Scientist: Our target is VapC, a ribonuclease. Where does the minibinder sit on it?

Colleague: Its second and third helices lie across several target helices and neighbouring loops, a surface that mixes hydrophobic and charged side chains. Every structure and binding effect we discuss is a computer prediction, not a measurement.

Scientist: The target sequence is: MSYLLDTNVVSELRKPEHRADPGVRAWIASRAPSDLHLSVLTIMEIEIGIGRLGRRDSLQAARLRAWLNDVVLTVFAGRILPLDLAVARRAAQLHVPDPRPERDAMIAATASVHGLTVVTRNVKDFDPLHVAIIDPWTTHERR

The 81-residue starting binder is: QSEREEILRELLEILEELYEENRGNPAKAREAKTFINYFRELLEDGDDDSEDREDEKESAVFFAELAIREVKEERERERRQ

In silico complex, binder last:
Amino acid sequence: MSYLLDTNVVSELRKPEHRADPGVRAWIASRAPSDLHLSVLTIMEIEIGIGRLGRRDSLQAARLRAWLNDVVLTVFAGRILPLDLAVARRAAQLHVPDPRPERDAMIAATASVHGLTVVTRNVKDFDPLHVAIIDPWTTHERR
Amino acid sequence: QSEREEILRELLEILEELYEENRGNPAKAREAKTFINYFRELLEDGDDDSEDREDEKESAVFFAELAIREVKEERERERRQ
């Protein structure tokens, strides 16, 4: 049982406990850490956010970069999955017959290639991509 | 705040113990050292009481606990093999 965390889950885990959704934290805490994976796309999205923040608040951007480099990359070392040839071919299949947002197709393709369940808040974005989905905002407490 | 710093200190002690136990594995030792340095910096920067800094401390505790559990699970597997 292995999982691919969408960027919105990682972003939620950066929030302090009093602002974070307790269901998301509980769901993550109940998993074996070795079962949790990221896409390299999530790293890119966080890097883009750091770059944008740095144009307005260089101190906070440096803190976010330290968090990415020293916490996230350390925790998920060996479990950050690339957008390689197999994933690219799978993602292309998801664009036919109907074009899909590229990031959603890449995340779904990564999950499909590696037999992972996508963990995300955005269930309806992934429904048409036919991958296993868990929404940790609603799964632990409300179902 | 003081409670959060106490939790971080306890987690840091656990990480330092795990670092010493893994000195024979350079990759794991480097990873543990990176965590240790990050959490030490958070503790030493305790004068910064900004809301953003407290947010970082709380998030760091969650990730530290996740990382410690993974190391403990790997050690348990190795000892039972």

Each round mutates the best binder so far, which we call the template. What happens with E31S and R69W?

Colleague: Binder E31 grazes target T74 and A77, while R69 rests on target P33 and hydrogen-bonds to the backbone of A29 and R31. The pair ranks worse. The binder has no reliable placement, so contacts cannot tell us why.

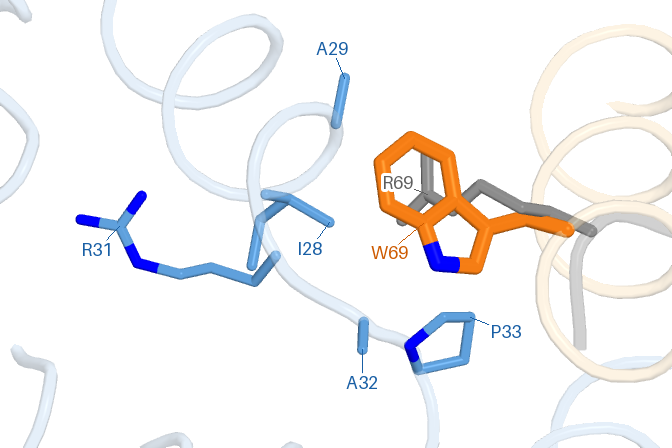
R69W near target I28, A29, R31 and P33, with the old side chain gray, the new one orange and target residues blue. Dashes in these pictures mark polar contacts in a single prediction; the discussion ignores those that don't recur across predictions.

Scientist: What about T34H with S59L?

Colleague: T34, on helix 2, touches target D70. S59, on helix 3, lies against target R14 and hydrogen-bonds to the backbone of L13 and R14. Computed binding goes down. The pose becomes uncertain, and either mutation could be responsible.

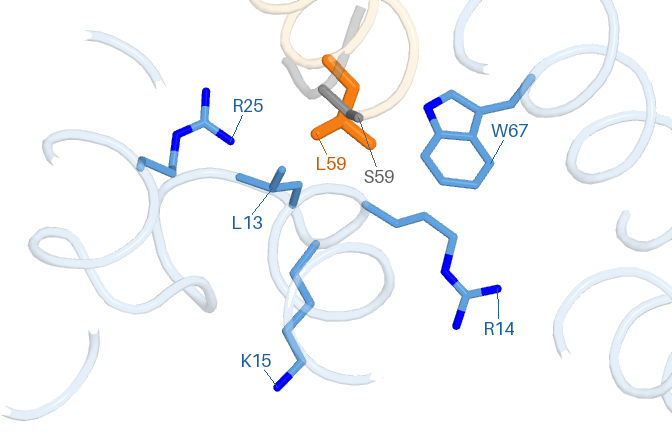
S59L beside target L13, R14, K15 and W67.

Scientist: And E31Q with D55V?

Colleague: E31 is only loosely in contact, whereas D55 touches target P16 and forms a salt bridge with R19. The predicted effect is neutral. Q31 meets target T74 and hydrogen-bonds to its backbone, and V55 lies against target K15 and P16. These contacts may offset the lost bridge.

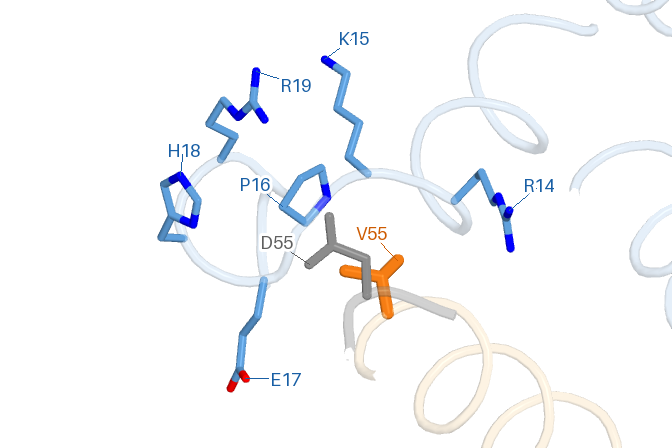
D55V near target K15, P16 and R19.

Scientist: What does R53H do alone?

Colleague: R53 puts a positive charge near target R63, which is also positive. The ranking hardly moves. H53 settles against R63, presumably easing repulsion, but the binder loses its L66 contact with target P33 and its E70 bridge to target R79, which may cancel any benefit.

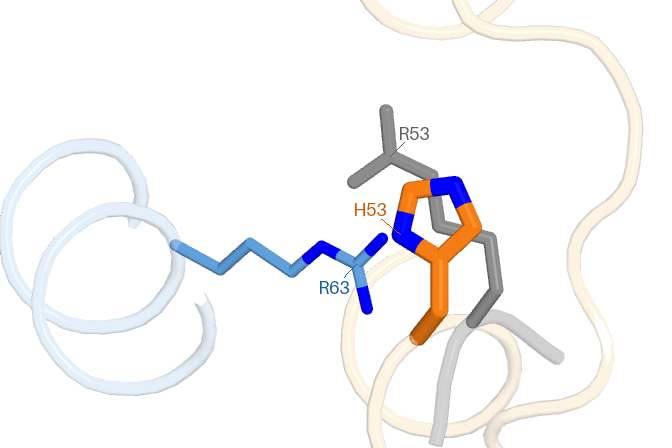
R53H next to target R63.

Scientist: And R69P alone?

Colleague: This replaces the arginine that reaches target A29, R31 and P33. Computed binding stays about level. P69 makes no lasting contact, and binder F35 and L66 lose some packing, while binder D45 gains a bridge to target R63. Proline usually strains a helix, so its tolerance suggests that the arginine's hydrogen bonds are dispensable in this template.

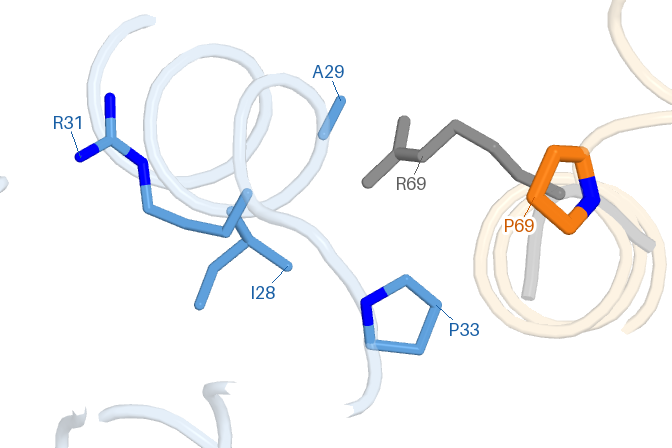
R69P near target A29, R31 and P33.

Scientist: How about E31L with E58S?

Colleague: E31 skims target T74 and A77, and E58 touches target P16 and hydrogen-bonds to the E17 backbone. This design ranks far better and becomes the template. L31 now sits against target T74, while S58 keeps the old contacts and adds a hydrogen bond to target R25. Elsewhere, binder D45 gains a bridge to target R63, and E70 loses its bridge to R79. Leucine plausibly suits threonine's methyl group, and the small serine may fit better beside the loop, but I cannot separate their contributions.

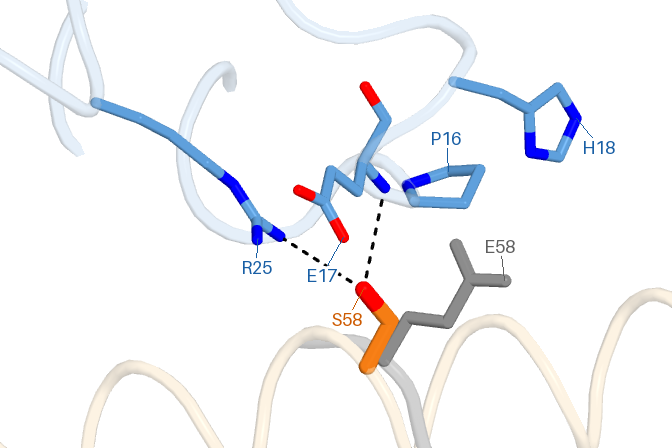
E58S among target P16, E17, H18 and R25.

Scientist: On that template, what comes of S59A and E70L?

Colleague: S59 now touches target R14 and hydrogen-bonds to W67 and the L13 backbone. E70 meets target P33 and S34, bonding to the latter's backbone. Predicted binding is essentially unchanged. A59 still touches R14, L70 reaches target P33 and V75, and binder E73 picks up hydrogen bonds to S34. The serine's polar contacts seem replaceable, though the template stays as it is.

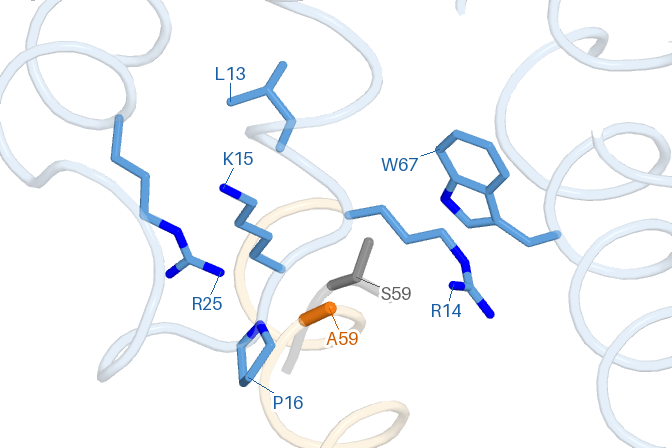
S59A near target L13, R14 and W67.

Scientist: What about Y38N and E51D?

Colleague: Y38 lies across target A66, D70 and V71, while E51 only brushes target R19. The predicted effect is strongly negative, and no dependable pose emerges. Losing the broad aromatic surface is the likelier cause, although Y38N is never tested alone.

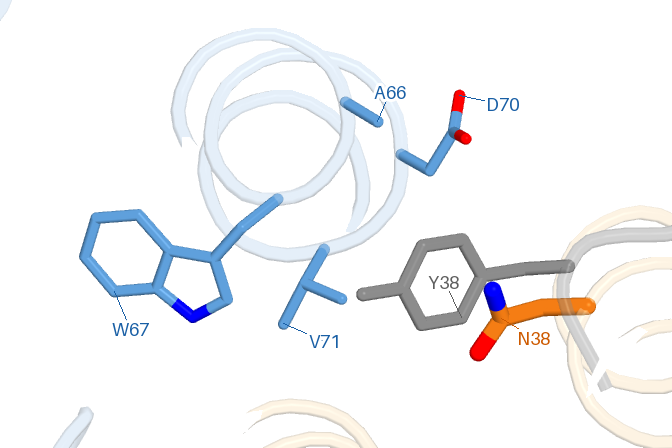
Y38N facing target A66, W67, D70 and V71.

Scientist: And S59N with E70D?

Colleague: Again, S59 starts against target L13, R14 and W67, and E70 against target P33 and S34. The pair is predicted to impair binding. N59 adds a hydrogen bond to the R14 backbone and binder D70 bridges to target R79, but contacts with target A66 and Q60 disappear. Those exchanges do not clearly explain the decline.

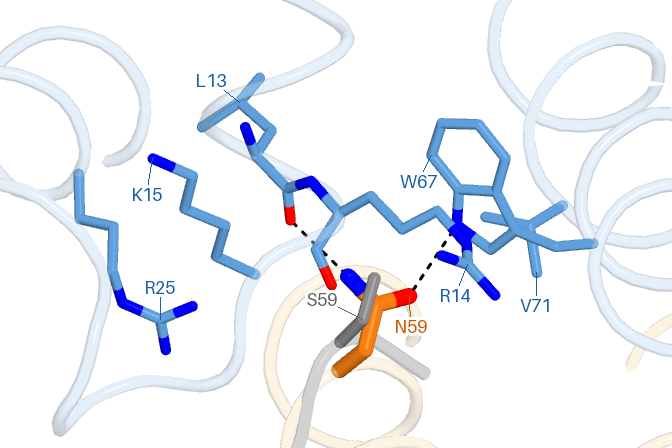
S59N beside target L13, R14 and W67.

Scientist: How do F35K and L66A fare?

Colleague: F35 covers target V71, T74 and V75, and L66 lightly contacts target I28, A29 and P33. Computed binding drops sharply, with no trustworthy placement. Putting a charge against two valines is probably costly, and shortening the leucine may add to that.

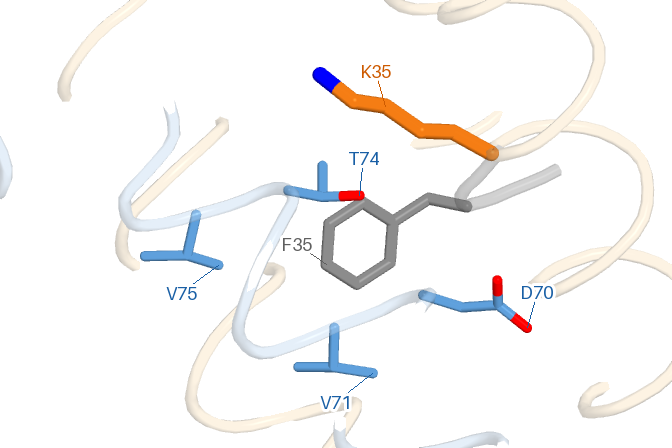
F35K opposite target V71, T74 and V75.

Scientist: What about D55F with E73R?

Colleague: D55 touches target P16 and pairs with R19, while E73 just reaches target A32 and P33. The design ranks far worse, and its pose is unresolved. The lost bridge seems an insufficient explanation, since the valine variant also lacks it. The ring's bulk or the charge reversal at 73 may matter.

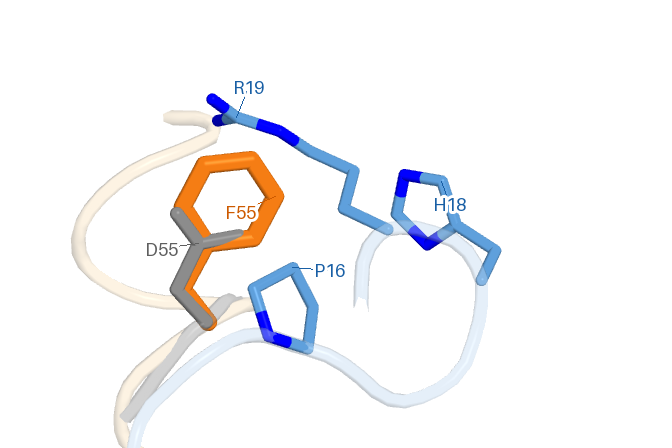
D55F near target P16, H18 and R19.

Scientist: And S59I with F63W?

Colleague: S59 contacts target L13, R14 and W67. F63, one helical turn along, sits among target L13, W67, V71 and V75. The pair is predicted to improve binding greatly and is carried forward. I59 spreads over target R14, K15 and P16. W63 keeps the phenylalanine's partners, extends to target V72 and F76, and hydrogen-bonds to the L13 backbone. Tryptophan offers a larger ring system and an NH donor, which probably suit a hydrophobic pocket with an available carbonyl. Binder F35 and Y38 give up some contacts, and the gain belongs to the two mutations jointly.

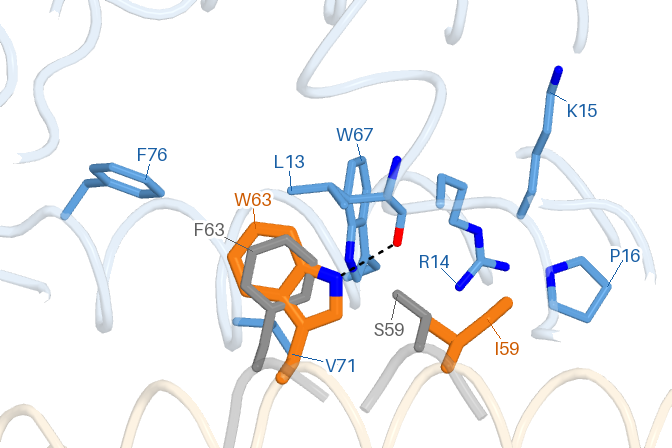
F63W and S59I with target L13, R14, K15, P16, W67, V71 and F76.

Scientist: What does A67F do?

Colleague: A67 scarcely reaches target V75. The mutant is predicted to bind better and becomes the template. F67 presses against V75, probably filling space that alanine leaves empty. Binder L31 moves from target V75 to V71, and binder R4 and T34 lose contacts. Here a single mutation earns the credit.

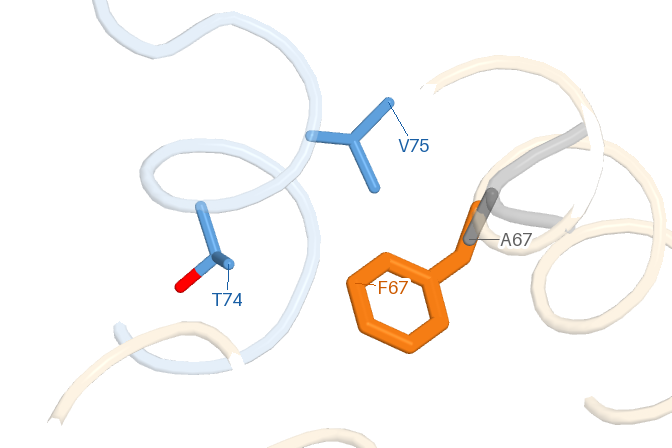
A67F beside target T74 and V75.

Scientist: How about I59F with F62L?

Colleague: I59 lies along target R14, K15 and P16, and F62 against target L13, R25 and I28. Computed binding falls steeply. The binder shifts, with F59 reaching target W67, V71 and V72, and L62 barely meeting the old partners. The new ring may compete for the pocket that binder W63 uses, while leucine may underfill its own site.

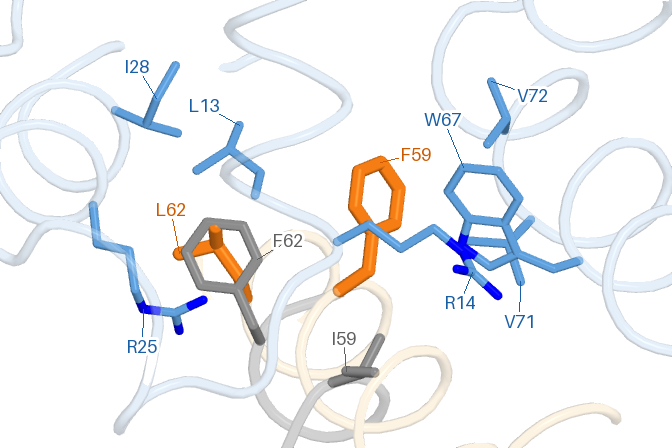
I59F and F62L with target L13, R14, R25, I28, W67, V71 and V72.

Scientist: And E3R with E78D?

Colleague: These glutamates lie near opposite ends of the binder, and neither has a persistent target partner. The predicted effect is negative. The replacements also stay clear of the target, yet binder D52, E56 and E70 lose their bridges to target R63, R14 and R79. Any cause seems indirect, perhaps altered overall charge or helix stability.

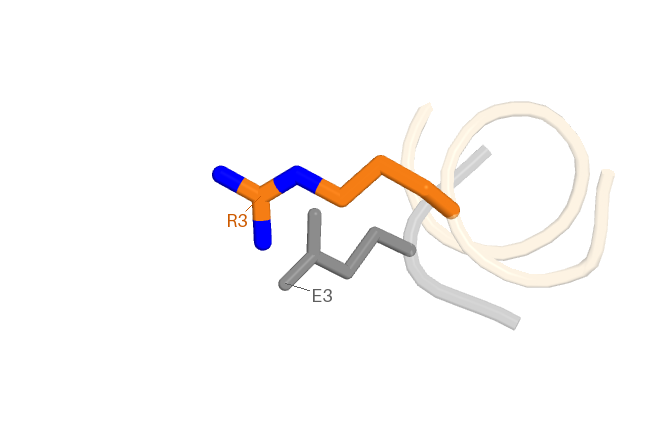
E3R, with no target residue close enough to draw.

Scientist: What happens with I59V and E70D?

Colleague: I59 spans target R14 to P16, and E70 now touches target P33 and bridges to R79. This variant is predicted to bind far worse. Binder D70 keeps both partners, but V59 loses target K15, and binder E56 loses its bridge to R14. Reduced packing may contribute, although alanine at 59 is tolerated in an earlier template. Both pairs containing E70D rank worse, so aspartate, a poorer helix former, is also suspect.

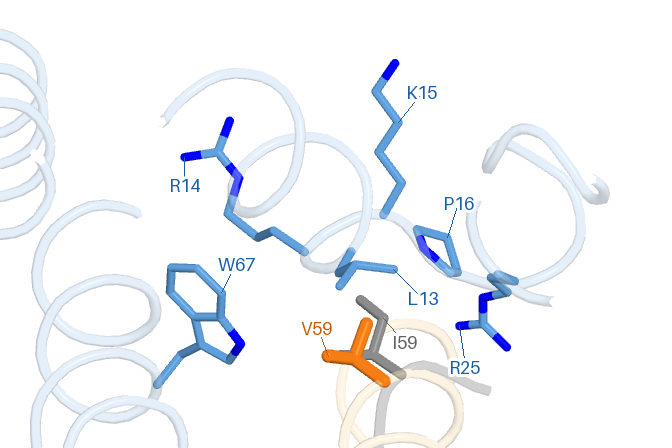
I59V alongside target R14, K15 and P16.

Scientist: And F67H with E73D?

Colleague: F67 contacts target V75, while E73 lies against target A32 and S34, hydrogen-bonding to the serine's side chain and backbone. The pair ranks worse. H67 still meets V75, but D73 only grazes target P33. Aspartate seems too short to keep those bonds, and polar histidine may suit valine less well.

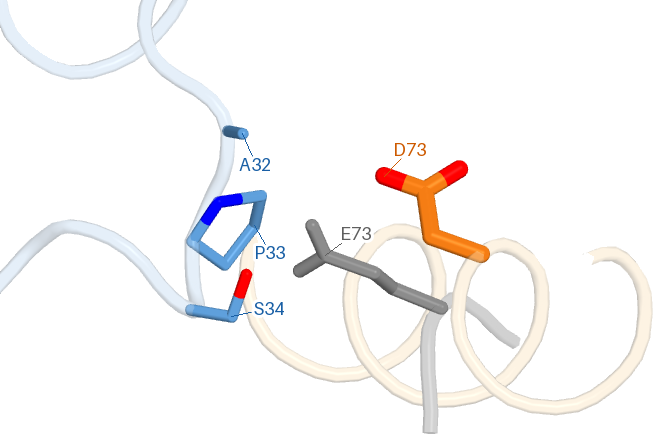
E73D near target A32, P33 and S34.

Scientist: What about K28L with E56D?

Colleague: K28 has a glancing contact with target T74, and E56 bridges to target R14. There is no appreciable change in ranking. L28 stays off the target, while D56 bridges to both R14 and R63. Other contacts come and go, so the extra bridge may be offset or simply worth little.

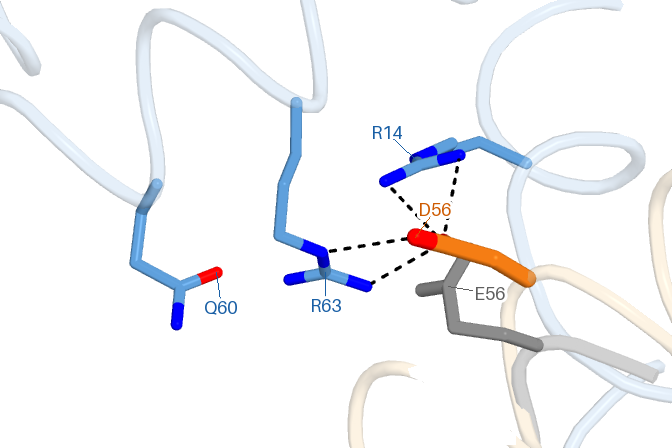
E56D with target R14, Q60 and R63.

Scientist: And D55E with R69Y?

Colleague: D55 touches target P16, hydrogen-bonds to H18 and bridges to R19. R69 meets target A29, P33 and the R31 backbone. The pair is predicted to impair binding severely, leaving the placement uncertain. Both designs with an aromatic at 69 lose their pose while proline is tolerated, which hints at crowding, but each carries another mutation.

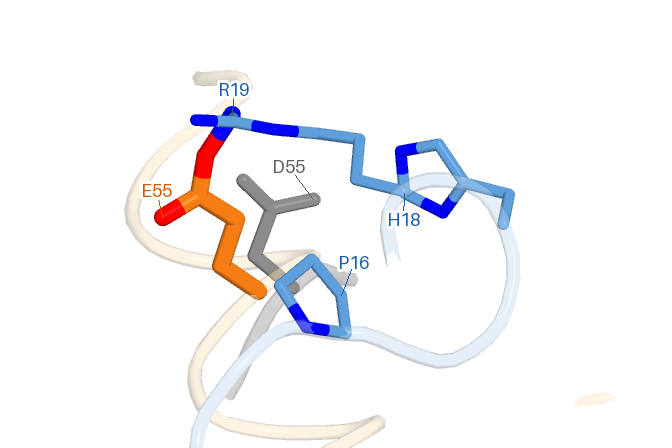
D55E beside target P16, H18 and R19.

Scientist: Which design is best overall?

Colleague: The one carrying E31L, E58S, S59I, F63W and A67F. It ranks far better than the start, and its interface is confidently predicted.

Its sequence is: QSEREEILRELLEILEELYEENRGNPAKARLAKTFINYFRELLEDGDDDSEDREDEKSIAVFWAELFIREVKEERERERRQ

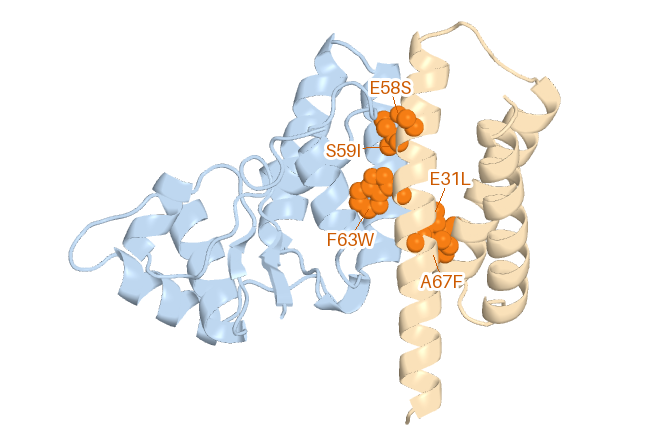
The final complex, with the target pale blue, the binder pale orange and side chains that differ from the start as orange spheres.

Scientist: So what does this target want from a binder?

Colleague: The predictions favor a hydrophobic face centred on helix 3. Binder W63 fills the pocket around target L13, W67, V71 and F76 and adds a backbone hydrogen bond. Around it, I59 covers target R14 to P16, F62 meets target L13, R25 and I28, and L66 and F67 cover target V75. From helix 2, L31 and F35 supply nonpolar contact around target V71. Only the gain from F67 is isolated, since the other retained mutations arrive in pairs.

At the edges, the predictions favor polar side chains with suitable reach: binder S58 by target E17 and R25, binder E73 by target S34, and acids at 52, 55, 56 and 70 facing target arginines. Extra salt bridges alone promise no gain. With the caution that paired mutations share the blame, the predictions argue against making binder F35, Y38 or F67 more polar, shrinking F62, putting aromatics at 55, 59 or 69, and shortening E70 or E73 to aspartate.